Scientist: The target is a DsrE family protein from Parvularcula: MRSIISALAFLSASAAAQDLPGFEPGNVLPEFGKVADVETSFEAPQGQPFRVVFDVAKTVEEGESPHIGKAARFLNMHGEGGVDPRPLDIVVVIHGRAVGDITNEDRNEQRAMVEALLGKGVRFIVCGQSLAGLQVPQSALIEGVEVALSAMTAHASLMEEGYHSMPF

The starting minibinder is: GMTIYVYNLVVIFFDKDDGFPEAAYAVTIKSTDPDLSIEFLEAVSKEVVSKEINTKYLDPHIVELDIEVVEV

Here is the predicted structure of the unmutated complex.
């Protein structure tokens, strides 16, 4: 055992943050969800709002949730002040551990983003089964969060209303 | 003398679920090994960057690579 250990002895690394090339704060929610202004060849039909549902069961240990942040990013791409004028009708269905992201506690790092989204007309619907299982009272939820019997109930009802689930 | 290979990278970190680009880093890796793989460089980049942001839900992707040779 000899020169192989010497060859592995030297490795050093450093990193510095830089801006994402071509991404800027959006006009709808400039604090959340940067967007790029791109040329497109796929043209969405003009007219009625896109009716979409984001299903969110995952949370993060720290920092902004990308799972909820998708809604902010989508708003910054579309509608009033967005890159594309086609309006959005967004519902976020919350279940599982993501219940912690829609509480009115100061320690909830997602609270500011959720309140901003609610203020832009995004609906949040939480799974009542998840609240019961996690022993989270409805009084602990951010004002404006709706409670469904279950996430499945919310999705089934929204499908009947013409909402489509985002695949991610 | 000893030869040091300086790998100068620009690494984009993508969300694992939807593939959205979340962060960009200029990463410098110095080694005596001239043949570090892309997979290894990406893994080292993730380790270094994890000291600054949560990379648990992110995948690294090298978009620029330049190698300098330094004699010491």
């Amino acid at each position: 055992m000899r020169s192989i250990i010497s060859a592995l002895a030297f490795l050093s690394a450093s990193a510095a943050a830089q801006d994402l090339p071509g991404f800027e704060p959006g006009n709808v929610l400039p604090e959340f969800g940067k967007v790029a202004d791109v040329e497109t060849s796929f043209e969405a039909p003009q007219g009625q709002p896109f009716r979409v549902v984001f299903d969110v069961a995952k949370t993060v240990e720290e920092g902004e949730s990308p799972h909820i942040g998708k809604a902010a990013r989508f708003l910054n791409m579309h509608g009033e002040g967005g890159v594309d004028p086609r309006p959005l009708d967004i519902v976020v269905v919350i279940h599982g551990r993501a219940v912690g992201d829609i509480t009115n506690e100061d320690r909830n790092e997602q609270r500011a983003m959720v309140e901003a989204l609610l203020g832009k007309g995004v609906r949040f619907i939480v799974c009542g089964q998840s609240l019961a299982g996690l022993q989270v009272p409805q009084s602990a939820l951010i004002e404006g969060v709706e409670v469904a019997l279950s996430a499945m109930t919310a999705h089934a009802s929204l499908m009947e209303e013409g909402y489509h689930s985002m695949p991610f | 003398g000893m030869t040091i290979y300086v790998y100068n990278l620009v690494v984009i970190f993508f969300d694992k679920d939807d593939g959205f680009p979340e962060a960009a880093y200029a990463v410098t890796i110095k080694s005596t090994d001239p043949d570090l793989s892309i997979e290894f460089l990406e893994a080292v980049s993730k380790e270094v960057v994890s000291k600054e942001i949560n990379t648990k839900y992110l995948d690294p992707h090298i978009v620029e690579l330049d190698i300098e040779v330094v004699e010491v």

Colleague: Everything said here about structures and binding is computed, not measured.

Scientist: What comes of changing binder aspartate 18 to valine and glutamate 22 to phenylalanine?

Colleague: That candidate ranks lower, so the start remains the incumbent. Both acids formed salt bridges with target Arg73. Val18 only grazes the target, and Phe22 meets target Glu64 instead. Losing the charge pairing probably hurts, though neither edit is isolated.

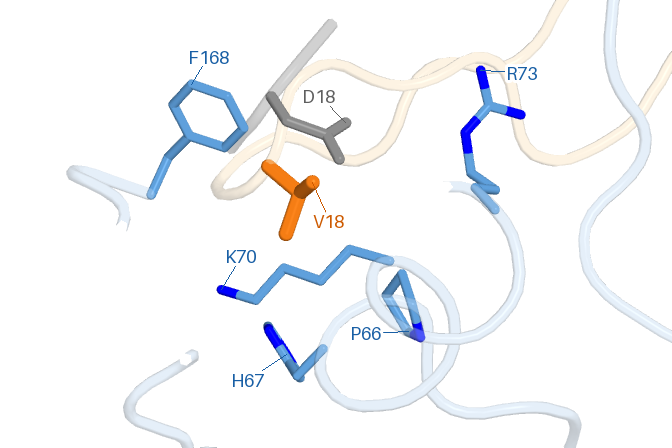
Aspartate 18 to valine near target Lys70 and Arg73, with the old side chain gray, the new orange and the target blue. The close-ups each come from a single predicted structure, whose polar contacts are dashed; the text follows the consensus of the predictions, so the two can differ.

Scientist: And glutamate 22 to glutamine with tyrosine 57 to aspartate?

Colleague: It ranks about level and isn't kept. Gln22 gives up the bridge to target Arg73, while Asp57 loses tyrosine's contacts with target Thr59 and Val60. New contacts with target Leu20 and Pro21 may compensate.

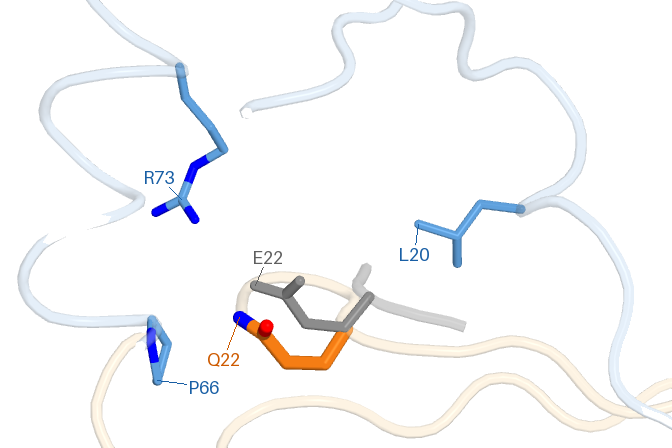
Glutamate 22 to glutamine beside target Leu20, Pro66 and Arg73.

Scientist: What about aspartate 17 to phenylalanine and isoleucine 29 to valine?

Colleague: The pair ranks lower and is dropped. In the binder's loop, Asp17 paired with target Lys58, whereas Phe17 finds no stable partner. Val29 gains contact with target Leu11, but the lost salt bridge may matter more.

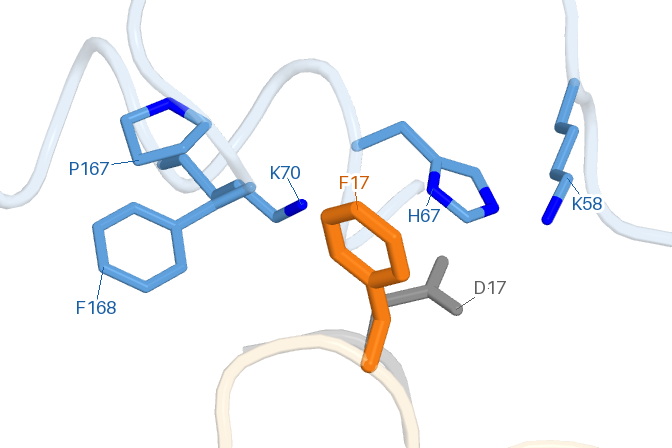
Aspartate 17 to phenylalanine near target Lys58, His67 and Lys70.

Scientist: Phenylalanine 20 to tyrosine, together with alanine 24 to leucine?

Colleague: This ranks higher and becomes the incumbent. Tyr20, in the same loop, still lies against target Phe23 and Arg73, but also reaches Met77 and hydrogen-bonds to the Lys34 backbone, presumably through its hydroxyl. Leu24, on the binder's second strand, keeps the backbone bond to target Gln18 and offers more nonpolar surface to Leu20. Binder Asp17 switches from target Lys58 to Lys70. Either edit could be responsible.

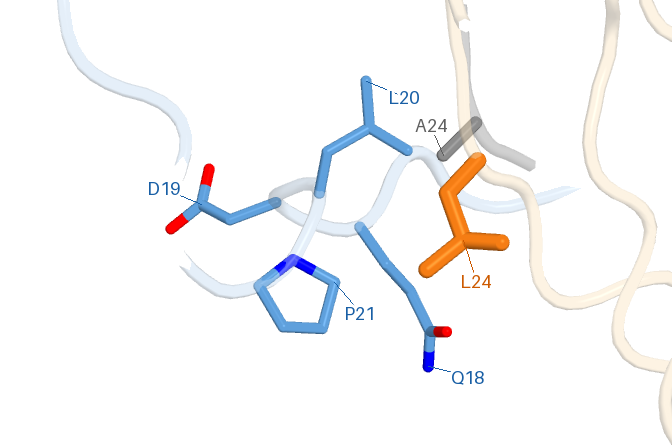
Alanine 24 to leucine beside target Gln18 and Leu20.

Scientist: How does proline 21 to alanine fare?

Colleague: Lower, so proline stays. Its ring touched target Leu20 and Phe23, while alanine reaches only Leu20. Proline may also stiffen the binder's loop.

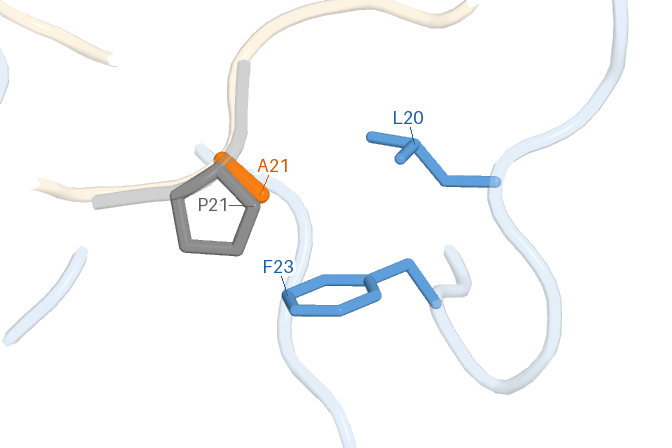
Proline 21 to alanine beside target Leu20 and Phe23.

Scientist: In the helix, glutamate 47 to leucine and valine 48 to isoleucine?

Colleague: The ranking hardly moves, and neither is kept. Position 47 has no lasting target contact either way. Ile48 covers target Ala13 and Ser14 as valine did, but loses Ala15.

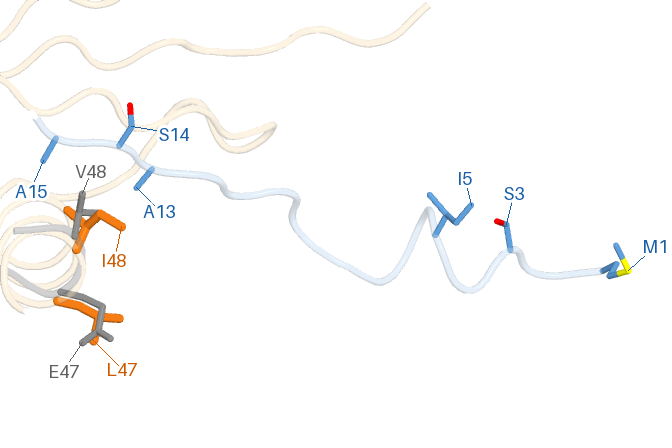
Valine 48 to isoleucine and glutamate 47 to leucine, with target Ala13, Ser14 and Ala15.

Scientist: Isoleucine 12 to phenylalanine, plus alanine 43 to glutamate?

Colleague: The incumbent holds, as this ranks lower. Phe12, on the first strand, meets target Leu20 just as isoleucine did, and position 43 stays off the interface. Binder Pro21 loses Leu20, perhaps through crowding, but the cause is unclear.

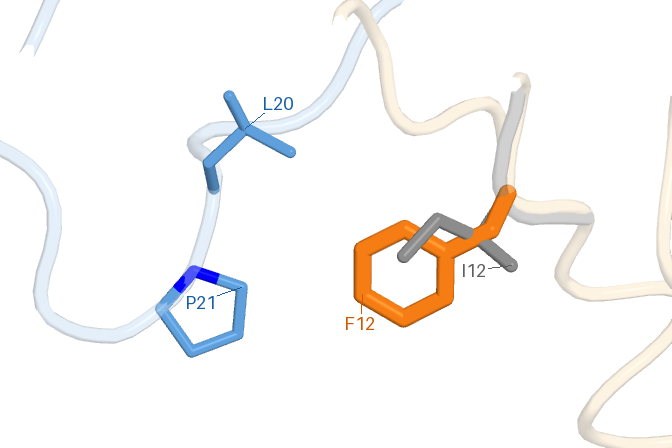
Isoleucine 12 to phenylalanine near target Leu20 and Pro21.

Scientist: What does tyrosine 20 to alanine do?

Colleague: It ranks far lower and is discarded. Alanine just brushes target Arg73, surrendering Phe23, Met77 and the Lys34 hydrogen bond. That suggests the tyrosine is an anchor.

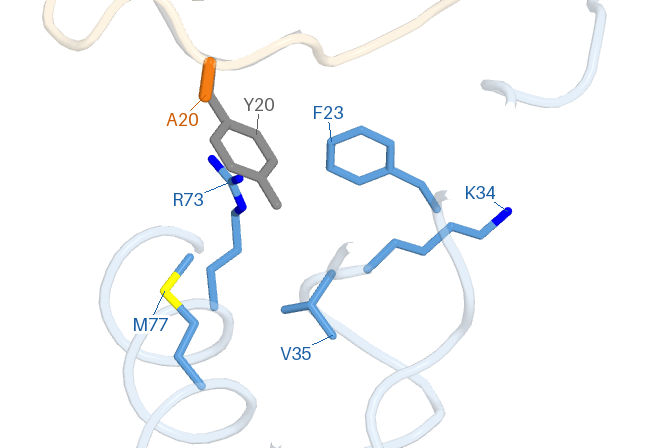
Tyrosine 20 to alanine among target Phe23, Lys34, Arg73 and Met77.

Scientist: Aspartate 17 to serine with leucine 24 to asparagine?

Colleague: Together they rank lower, and both are dropped. Ser17 trades the salt bridge with target Lys70 for a hydrogen bond. Asn24 adds hydrogen bonds to target Gln18 and Asp19, but puts a polar group against nonpolar Leu20. Either could be the cost.

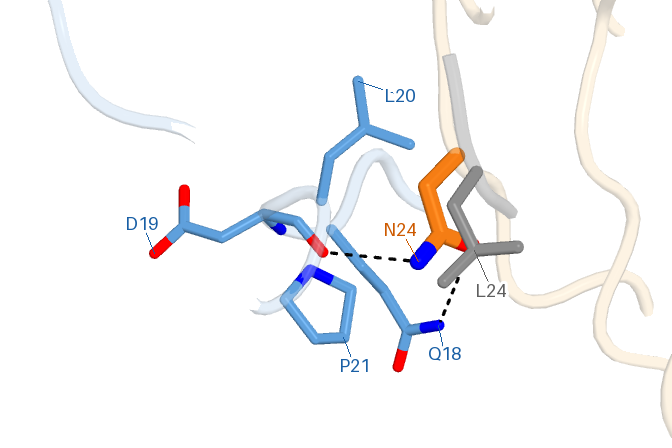
Leucine 24 to asparagine beside target Gln18, Asp19 and Leu20.

Scientist: And tyrosine 25 to methionine?

Colleague: That ranks lower, so Tyr25 remains. It spans Ala15, Ala16 and Ala17 on the target's strand. Methionine misses Ala15, and binder Asp17 loses its bridge to target Lys70. A broad ring seems to cover these small residues better.

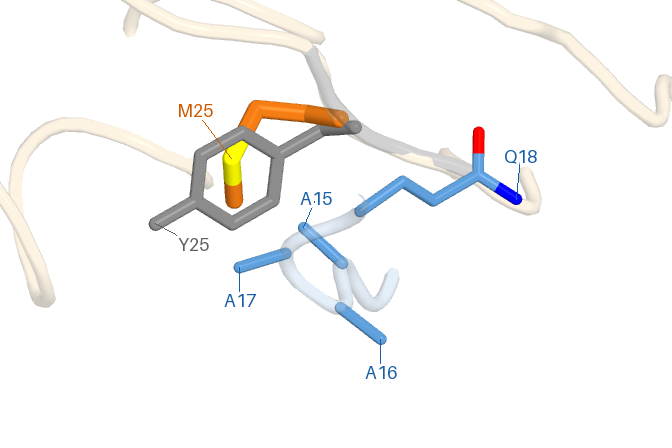
Tyrosine 25 to methionine over target Ala15, Ala16 and Ala17.

Scientist: How about aspartate 15 to tryptophan?

Colleague: It ranks higher and is carried into the incumbent. On the first strand, aspartate only skimmed target Pro66 and Lys70. Tryptophan settles against Pro66, plausibly because aromatic faces suit proline rings. Binder Asp17 gains a hydrogen bond to target His67, and binder Tyr57 shifts its bond from Thr59 to Glu61. The gain comes despite binder Glu22 losing target Arg73.

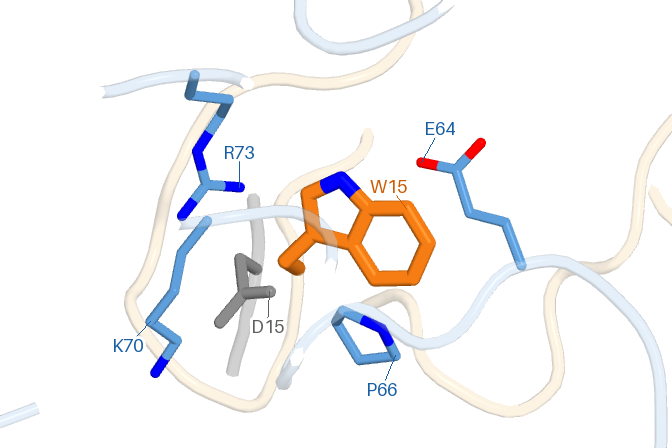
Aspartate 15 to tryptophan near target Pro66 and Lys70.

Scientist: Leucine 24 to tyrosine?

Colleague: This candidate ranks far lower, leaving leucine in place. Tyrosine keeps target Gln18, Asp19 and Leu20 and adds Pro21, while binder Asp17 loses its bond to target His67. The contacts hardly explain such a fall, though the ring may fit poorly.

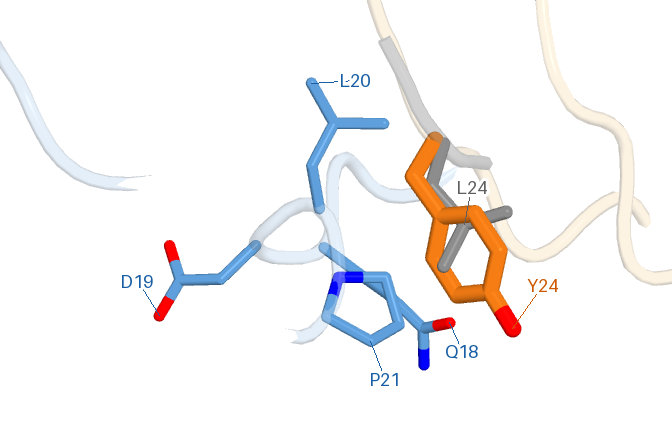
Leucine 24 to tyrosine beside target Gln18, Leu20 and Pro21.

Scientist: What happens with alanine 26 to arginine?

Colleague: It ranks far lower and is set aside. Ala26 bonds backbone to backbone with target Ala16 and touches Gln18. With arginine, the prediction cannot place the binder reliably, so any clash is conjecture.

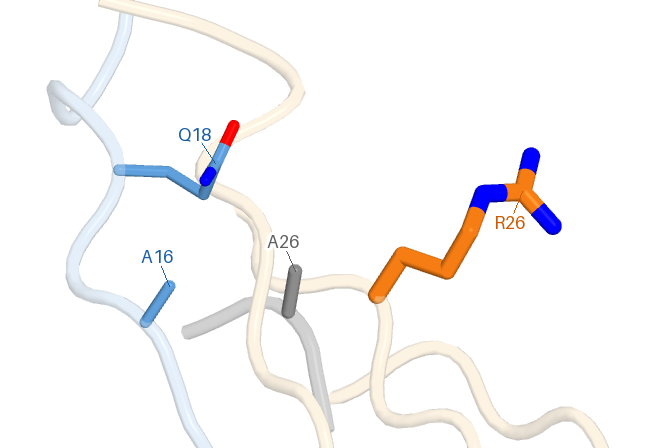
Alanine 26 to arginine, laid onto the earlier design's pose, near target Ala16 and Gln18.

Scientist: And tyrosine 57 to phenylalanine?

Colleague: It ranks lower, so tyrosine stays. The ring on this binder loop still meets target Val60, but the hydrogen bond to the Glu61 backbone disappears. The hydroxyl appears useful here, although the earlier paired candidate lost Tyr57 without an evident penalty.

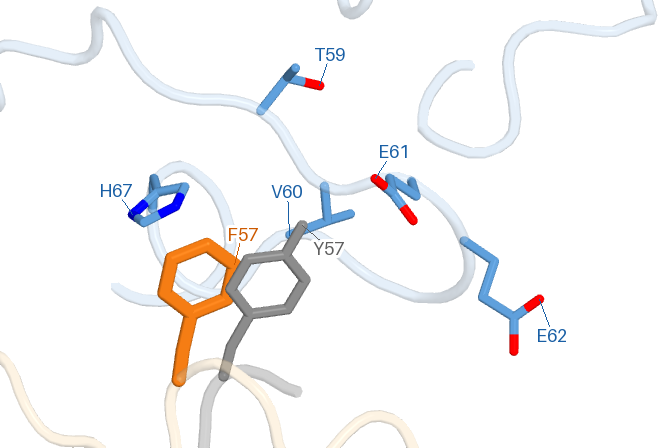
Tyrosine 57 to phenylalanine near target Val60 and Glu61.

Scientist: Alanine 26 to serine?

Colleague: It ranks about the same, and alanine is retained. Serine preserves the backbone bond to target Ala16 and the contact with Gln18, so another small residue seems tolerated.

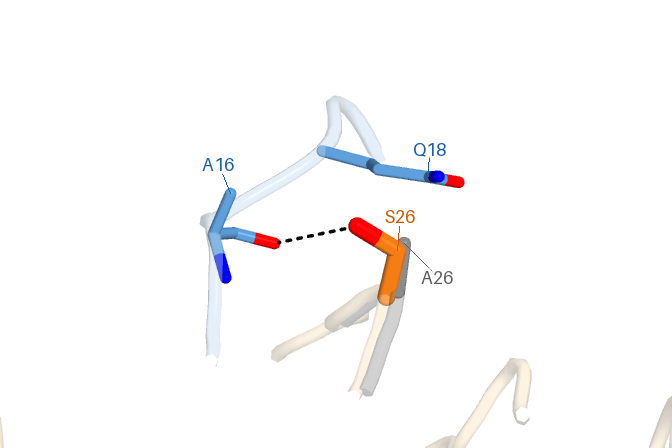
Alanine 26 to serine beside target Ala16 and Gln18.

Scientist: Methionine 2 to tyrosine with leucine 24 to histidine?

Colleague: They rank far lower, and neither is kept. Tyr2 loses methionine's contact with target Phe10. His24 adds a hydrogen bond to target Gln18 and reaches Pro21, while binder Ile12 loses target Leu20. This echoes tyrosine at 24, but the edits can't be separated.

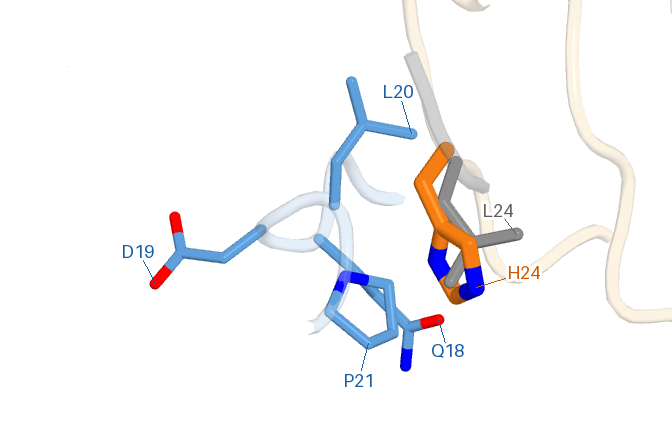
Leucine 24 to histidine beside target Gln18, Leu20 and Pro21.

Scientist: What about alanine 26 to arginine alongside lysine 30 to isoleucine?

Colleague: The combination ranks lower and is dropped. Both positions keep their backbone bonds, to target Ala16 and Ser12 respectively, and Ile30 adds contact with target Phe10. That may soften arginine's penalty, which these contacts don't explain.

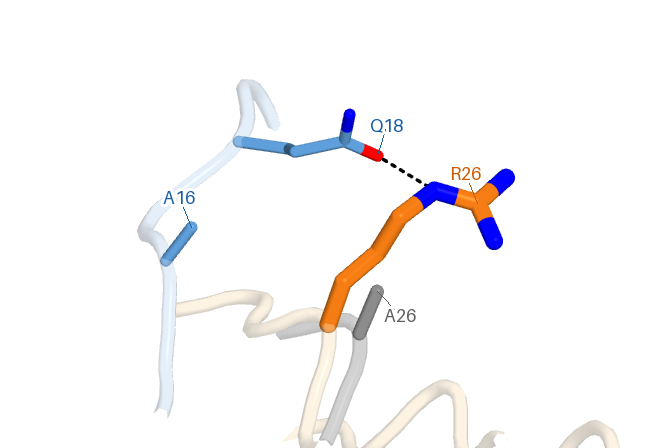
Alanine 26 to arginine near target Ala16 and Gln18.

Scientist: And tyrosine 20 to glutamine?

Colleague: Far lower in rank, so Tyr20 stays. Glutamine keeps target Arg73 but loses Phe23, Met77 and the Lys34 bond. A flexible polar chain apparently cannot replace the ring.

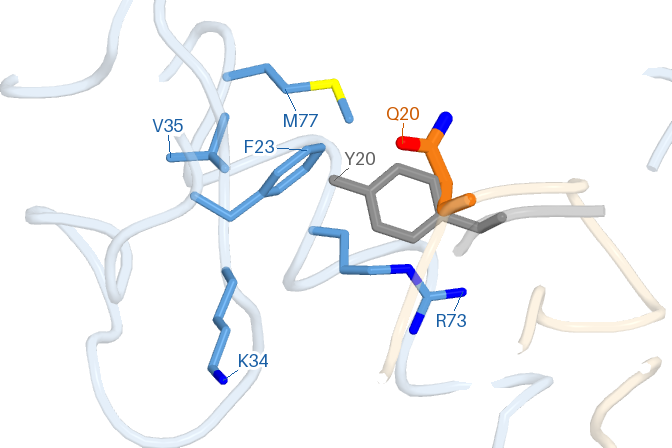
Tyrosine 20 to glutamine among target Phe23, Lys34, Arg73 and Met77.

Scientist: Which design is best overall?

Colleague: The one combining aspartate 15 to tryptophan, phenylalanine 20 to tyrosine and alanine 24 to leucine. It ranks far higher than the start, with a confidently predicted interface: GMTIYVYNLVVIFFWKDDGYPEALYAVTIKSTDPDLSIEFLEAVSKEVVSKEINTKYLDPHIVELDIEVVEV

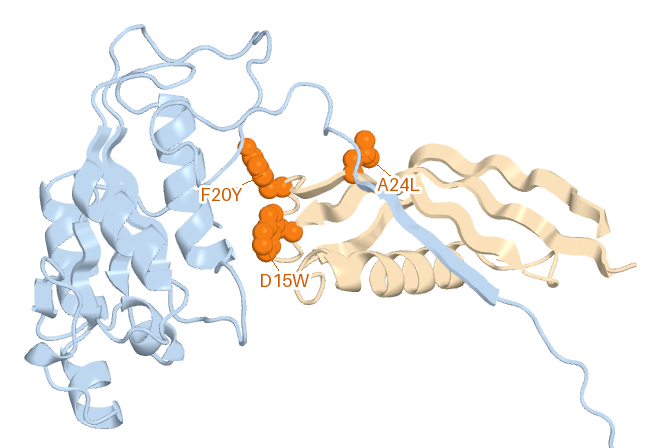
The final complex, target pale blue and binder pale orange, with side chains that differ from the start as orange spheres.

Scientist: So what does this target want from a binder?

Colleague: The predictions favor a strand pairing with target Phe10 through Gln18, using the backbone of binder positions 24, 26, 28, 30 and 32. Along it, they prefer leucine at 24, tyrosine at 25 over the target's alanines, and a small residue at 26.

They also favor binder Tyr20 against target Phe23, Arg73 and Met77, with binder Pro21 beside it, and binder Trp15 against target Pro66. Acids at binder 17 and 18 complement target Lys70 and Arg73, and binder Tyr57 supplies a hydroxyl to the target's backbone.

They disfavor losing the ring at 20, arginine at 26, and tyrosine or, less certainly, polar residues at 24, even where these add contacts.